Nanobody mutations at the KefF surface

An asparagine, set on a helix among glutamates and aromatic residues, marks the site examined here on KefF, the ancillary protein of a glutathione-regulated potassium-efflux system from Marinilabiliaceae. The binder is a nanobody, with residues numbered sequentially rather than by an antibody scheme. All structures and binding outcomes below come from computation, and none has been measured.

Target sequence: MTHLIIYAHPSEDSFSRQLVDRIKQCSEPLNTVIVRDLYAMDFNAVLKKEELNNLKKGIIAEDVDKEQAFVEDADLISVVYPLWWASFPAILKGYIDRVFSYGFAYRSGKNGMEGLLTGRAVVMHTSMGNSVSEDDQDNLLPNLTAIHGHEVFGFCDMDLMQHFFYPEIISATELEKEAFIENTVAYYKELFISERN

Starting nanobody: QVQLVESGGGLVQAGGSLRLSCAASGSISSIKVYGWYRQAPGKQRDFLAVIFDLGVTRYADSVKGRFTISRDNAKNTAYLQMNSLKVEDTAVYYCAASRSYSLSFPYWGQGTQVTVSS

The predicted pose of the binder on its target:
């Protein structure tokens, strides 16, 4: 199958980079893996009025068209990013704004809005600087999954399979980071076994 | 709310073995991670081992090969099998748990004393 990894972090030395490398490594023996490193691409994150007007005319920007082809061809999409201001980093949010556009990711249908990306699985990977309190486990984390996972990717009729959180990543020891990565790799290995049956 | 109760501590001769248990109760339907830590008097709390719901484990170098973490999800219990115990293993042992994939544990037990005599 085709495994798309959408990755947004400005530092090559980040935990997110290590995680992407390990996900790619465990996936490549079984899948075609495509990595879209938004910061390395200097992806243009701003959706402008001209682009909205062009969309009404059926005109798609070349960079958006290329990304839509990767998204359309993907069976599994991994999204890897830090939580900045309780949200996606701006570059990733702009990727979603421009790439997951009307007519590609969703449309008006008979019974309201319809998602167009049916059958694509999504796994989200959110790193955080802060610790996770008891209250966060019952409130913040489920709300982030609801808003960023279900209301974004679910809205496009994609299947949100899992949402991983990696708290205190700045102060995490190498042992802790490796434990996070090993658990994530184990999840993907189980997922790939399921998909073959 | 999750409550954790450790048991199985006690006095043991160097070279001996102990098995610690950590029984979880309360809102336990989705405990993702258990961890074991220890604290000797006057020292900082040390990480020992962690186990995820899919069975992935990690160990501190000081106990790798001697200690084994496990979990029984049906009983909502984590275990720490400690073999080849040394006097340096004397400490209060704490169980920790999280309902998220996180090593920022919000839930801790009160601890159980392990004393290793020479």

In the starting design, the first current lead, the nanobody's CDR2 loop lies against the target helix bearing Asn183. Its CDR3 loop reaches from that helix to the acidic patch around the target's Glu134 and Asp138.

Lysine in place of Pro106, in CDR3, underperforms in silico. Proline rests against the target's Ser133, Glu134 and Gln137, whereas the mutant cannot be placed with confidence. Proline's rigidity may help shape the loop, but no reliable contacts are available to check this.

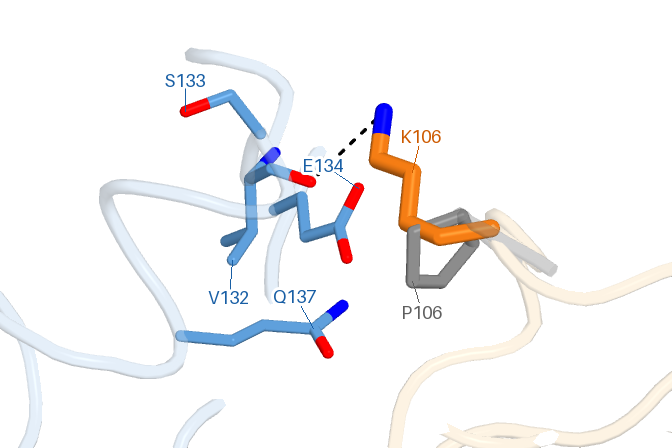
Lysine in place of Pro106 near the target's Ser133, Glu134 and Gln137, with the old side chain gray, the new one orange and target residues blue. In every panel, a dashed line is a polar contact in that particular model; the description keeps to bonds found in a majority of the models.

Asparagine in place of the neighboring Tyr107 comes out ahead in the prediction and is carried forward. Tyrosine packs against the target's Glu134, which asparagine only grazes. A few nearby contacts lapse, but the nanobody's Arg99 gains a salt bridge to Glu134. Removing the ring may leave that carboxylate free for a charged partner.

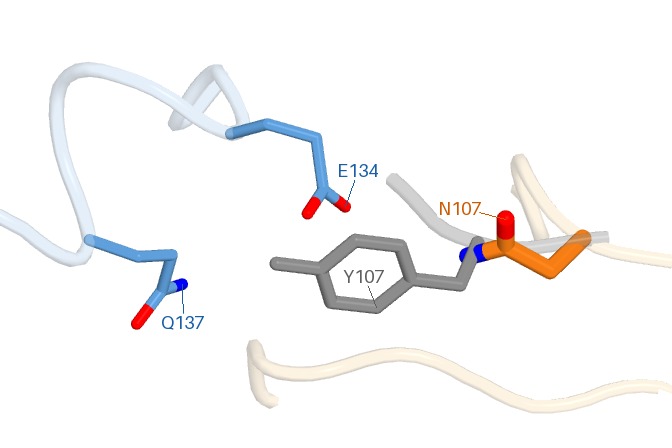
Asparagine in place of Tyr107, with the target's Glu134 and Gln137.

Tyrosine in place of Leu54, in CDR2, is predicted to boost binding greatly, and this design becomes the current lead. Leucine touches only the target's Tyr187. Tyrosine packs against Phe164, Asn183, Ala186 and Tyr187, and hydrogen-bonds to Gln162 and, through the backbone, to Asn183. The nanobody's Asp53 also gains a hydrogen bond to Asn183, and its Tyr101 a backbone bond to the target's Phe165. A ring with a polar tip seems well suited to this partly aromatic, partly polar surface.

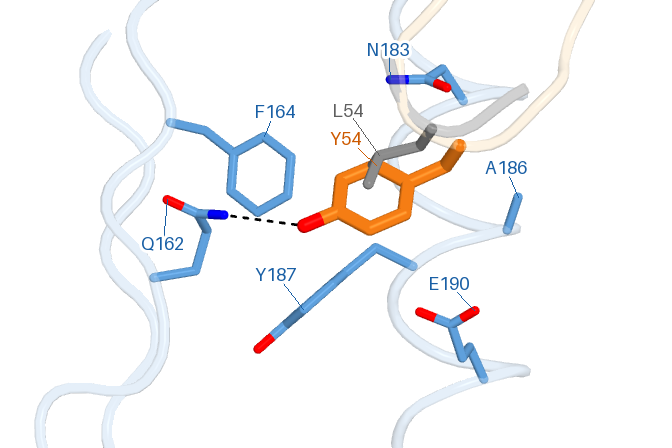
Tyrosine in place of Leu54, among the target's Gln162, Phe164, Asn183, Ala186 and Tyr187.

Glycine in place of Ser102, in CDR3, is expected to hurt. Serine lies against the target's Pro167 and hydrogen-bonds to Glu168, while glycine scarcely reaches either. The adjacent Tyr101 also loses its backbone bond to the target's Phe165, suggesting a looser loop as well as a missing hydroxyl.

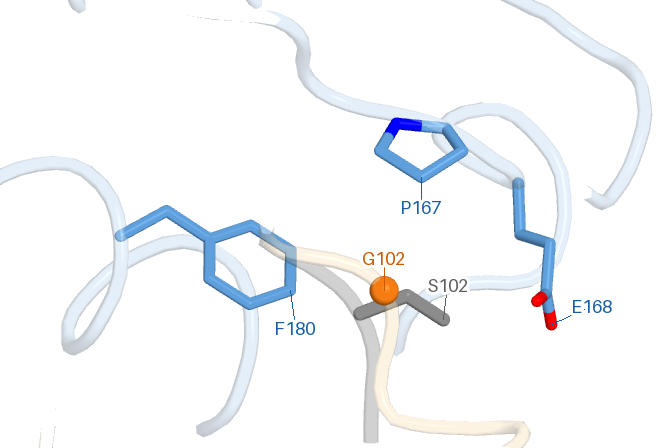
Glycine in place of Ser102, beside the target's Pro167 and Glu168.

With phenylalanine in place of Ser100, also in CDR3, the design comes out behind in the prediction. Serine hydrogen-bonds to the target's Gln137 and touches Pro167. Phenylalanine packs against both and against Val132, but gives up that bond, and the nanobody's Arg99 loses one to the backbone of Glu134. The ring may be too bulky here.

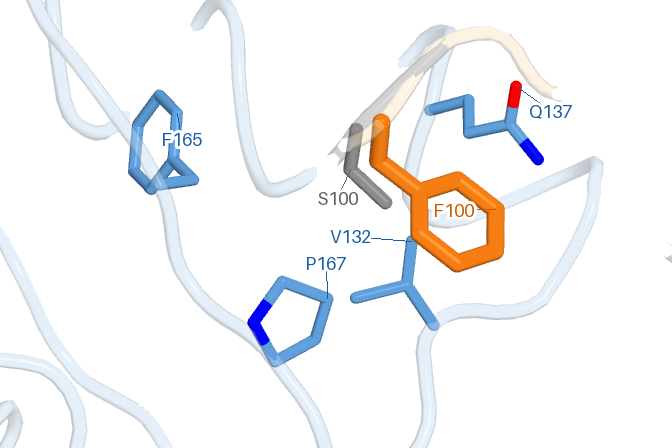
Phenylalanine in place of Ser100, near the target's Val132, Gln137 and Pro167.

Leucine in place of Tyr54, together with threonine in place of Arg99 in CDR3, underperforms by a wide margin in silico. Leucine retains only the contact with the target's Tyr187. Threonine keeps a backbone hydrogen bond with Gln137 but cannot replace arginine's salt bridges to Glu134 and Asp138. The reversion undoes an earlier gain, although this design cannot apportion the loss between the two mutations.

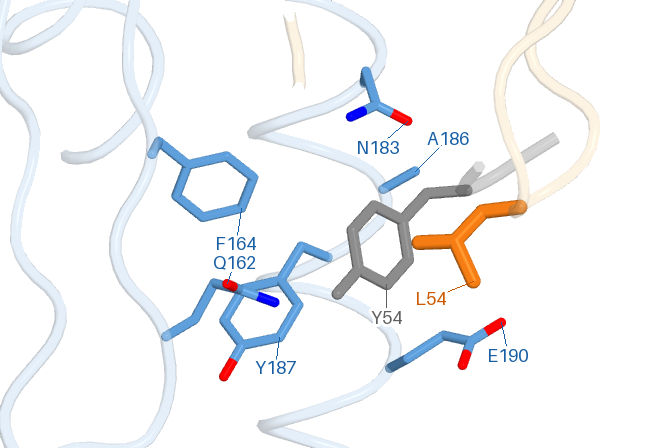
Leucine in place of Tyr54, with the target's Gln162, Phe164, Asn183 and Tyr187.

Tyrosine in place of Gly55, in CDR2, combined with valine in place of Ser100, outperforms the current lead in silico, and both mutations are kept. Like glycine, Tyr55 only brushes the target's Asn183. Valine trades serine's hydrogen bond for packing against the target's Val132, Gln137 and Pro167, while a few other CDR3 contacts disappear. Valine may fit these partners more comfortably than the larger phenylalanine does, but neither mutation is tested alone, so neither can take the credit.

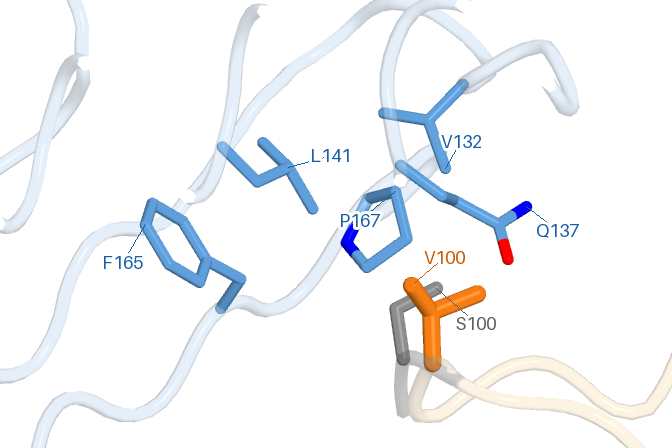
Valine in place of Ser100, near the target's Val132, Gln137 and Pro167.

Threonine in place of Arg99, now by itself, is predicted to diminish binding sharply. Threonine still touches and hydrogen-bonds to the target's Gln137, but the salt bridges to Glu134 and Asp138 vanish. This points to arginine's positive charge and reach as its main contribution.

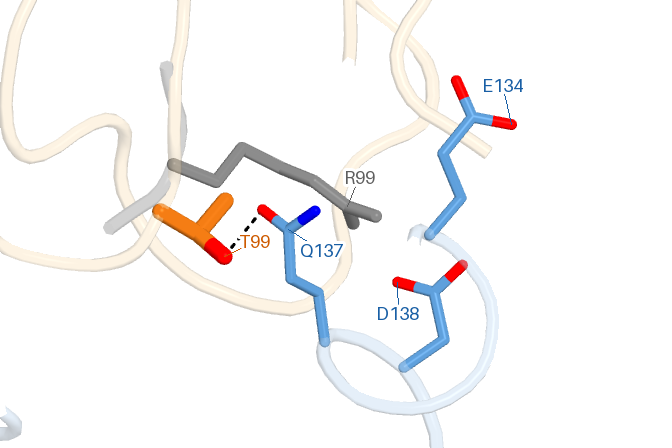
Threonine in place of Arg99, facing the target's Glu134, Gln137 and Asp138.

A design with tryptophan in place of Arg99 comes out far behind in the prediction. The ring packs against the target's Gln137, with none of arginine's salt bridges or its hydrogen bond. Bulk apparently cannot stand in for charge beside these carboxylates.

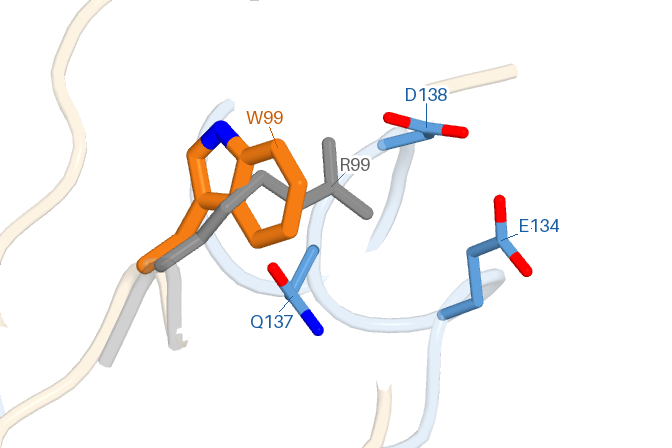
Tryptophan in place of Arg99, facing the target's Glu134, Gln137 and Asp138.

Leucine in place of Phe52, in CDR2, leaves predicted binding about the same, and the current lead keeps phenylalanine. Leucine loses contact with the target's Ala179 but still covers Phe180 and Asn183, so an aromatic ring seems optional.

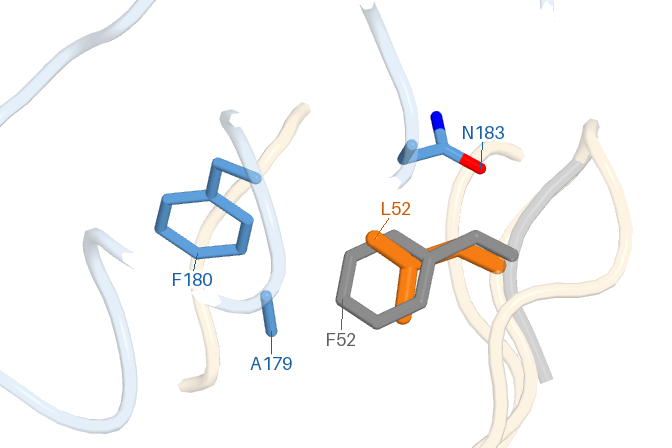
Leucine in place of Phe52, against the target's Ala179, Phe180 and Asn183.

Lysine in place of Asp53, the next CDR2 residue, is expected to hurt considerably. Aspartate hydrogen-bonds to the target's Asn183, whereas lysine makes only glancing contact with it and Gln162. Although the site is rich in acidic residues, this position appears to need a short hydrogen-bond acceptor rather than a long positive side chain.

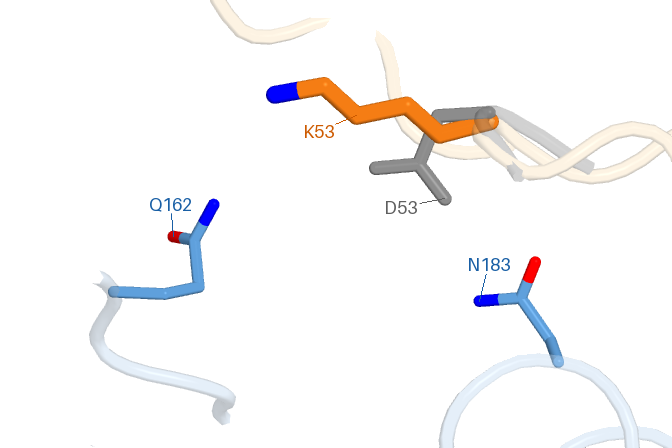
Lysine in place of Asp53, near the target's Gln162 and Asn183.

Valine in place of Leu103, in CDR3, comes out about level in the prediction and is not adopted. Both side chains rest on the target's Glu176, so the shorter one seems sufficient.

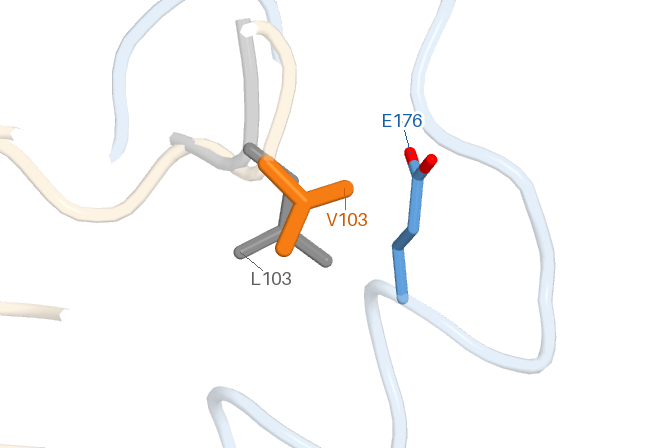
Valine in place of Leu103, beside the target's Glu176.

Leucine in place of Asp53 underperforms in silico. It is close to aspartate in shape, but its side chain cannot hydrogen-bond and hardly meets the target's Asn183. The lost bond is a likely cost shared with lysine, whose length or charge may explain its larger penalty.

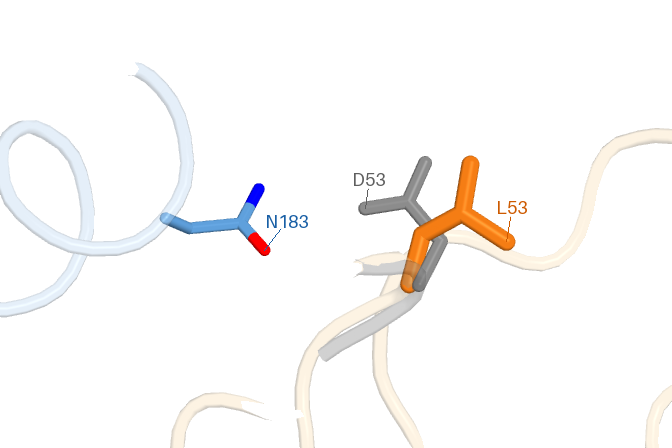
Leucine in place of Asp53, beside the target's Asn183.

Serine in place of Phe52 is predicted to diminish binding greatly. It gains a hydrogen bond to the target's Asn183 but gives up the packing on Ala179, Phe180 and Asn183. The nanobody's Asp53 and Tyr54 also lose their bonds to Asn183, and Tyr54 leaves the target's Phe164. Since leucine is tolerated, hydrophobic bulk here probably holds the neighboring CDR2 residues in position.

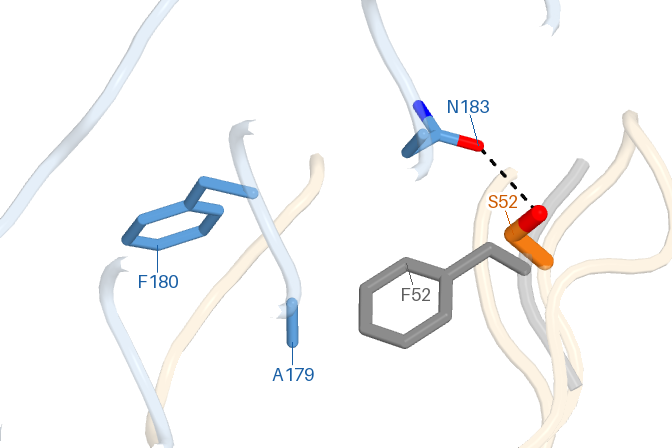
Serine in place of Phe52, with the target's Ala179, Phe180 and Asn183.

With leucine in place of Tyr101, in CDR3, predicted binding is essentially unchanged, and tyrosine stays. Leucine maintains contact with the target's Phe180 and exchanges Phe164 for Tyr166. Either side chain seems able to cover this aromatic patch.

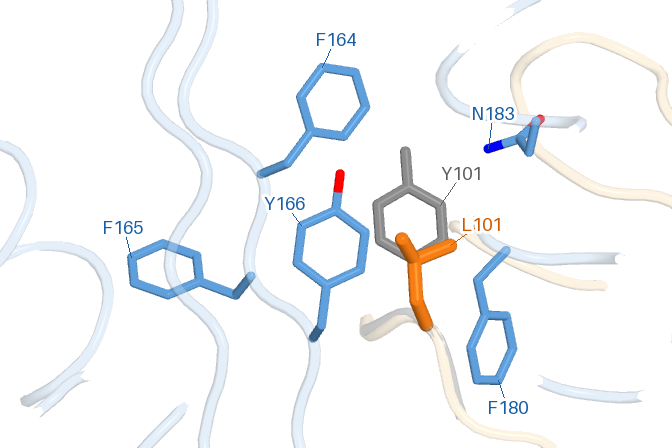
Leucine in place of Tyr101, among the target's Phe164, Tyr166 and Phe180.

Histidine in place of Val56, in CDR2, paired with asparagine in place of Leu103, comes out well behind in the prediction. Histidine adds the target's Ala179 to valine's contacts with Glu182 and Asn183, and asparagine adds a hydrogen bond to leucine's contact with Glu176. However, the nanobody's Arg58 loses its salt bridge to Glu182, and its Ser102 loses the bond to Glu168. Those losses may outweigh the gains, but cannot be assigned to either mutation.

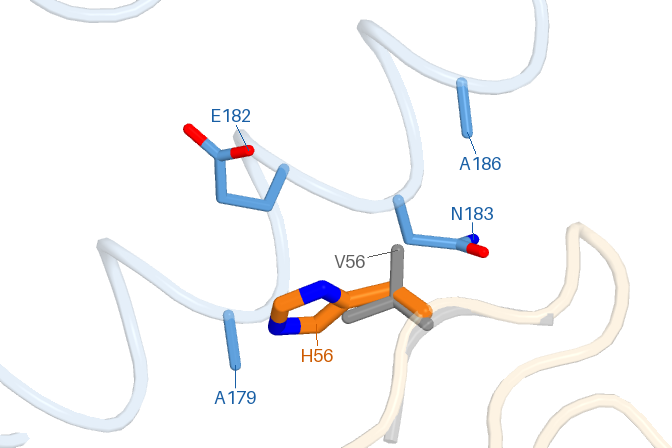
Histidine in place of Val56, near the target's Ala179, Glu182 and Asn183.

The best design overall carries tyrosine in place of Leu54 and of Gly55, valine in place of Ser100, and asparagine in place of Tyr107. It far outperforms the starting nanobody in silico, and its interface is modelled with confidence.

Final nanobody: QVQLVESGGGLVQAGGSLRLSCAASGSISSIKVYGWYRQAPGKQRDFLAVIFDYYVTRYADSVKGRFTISRDNAKNTAYLQMNSLKVEDTAVYYCAASRVYSLSFPNWGQGTQVTVSS

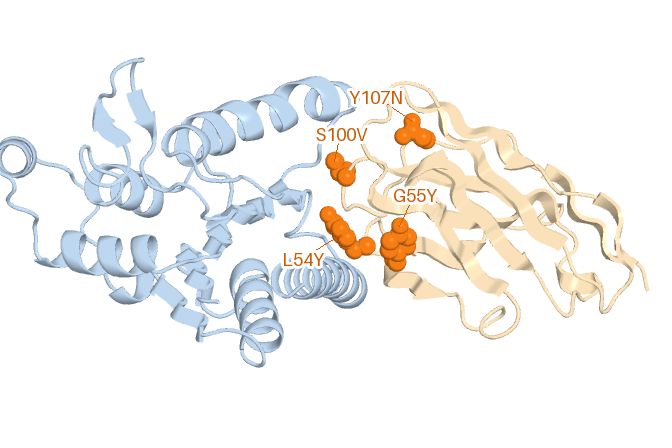
The final complex, with the target pale blue, the nanobody pale orange and side chains that differ from the start as orange spheres.

Against this target, the predictions favor a CDR2 built around the target's Asn183: a sizeable hydrophobic residue at position 52, aspartate at 53 to accept a hydrogen bond, and tyrosine at 54 to reach the target's Gln162, Phe164 and Tyr187. In CDR3 they favor arginine at 99 to pair with the target's Glu134 and Asp138, serine at 102 for its Glu168, proline over lysine at 106, and asparagine over tyrosine at 107. Valine at 100 and tyrosine at 55 are supported only as a pair, while 101 and 103 tolerate smaller hydrophobic side chains. The predictions argue against removing the charge at 99, replacing the acceptor at 53, shrinking 52 to serine or 102 to glycine, placing phenylalanine at 100, and combining histidine at 56 with asparagine at 103.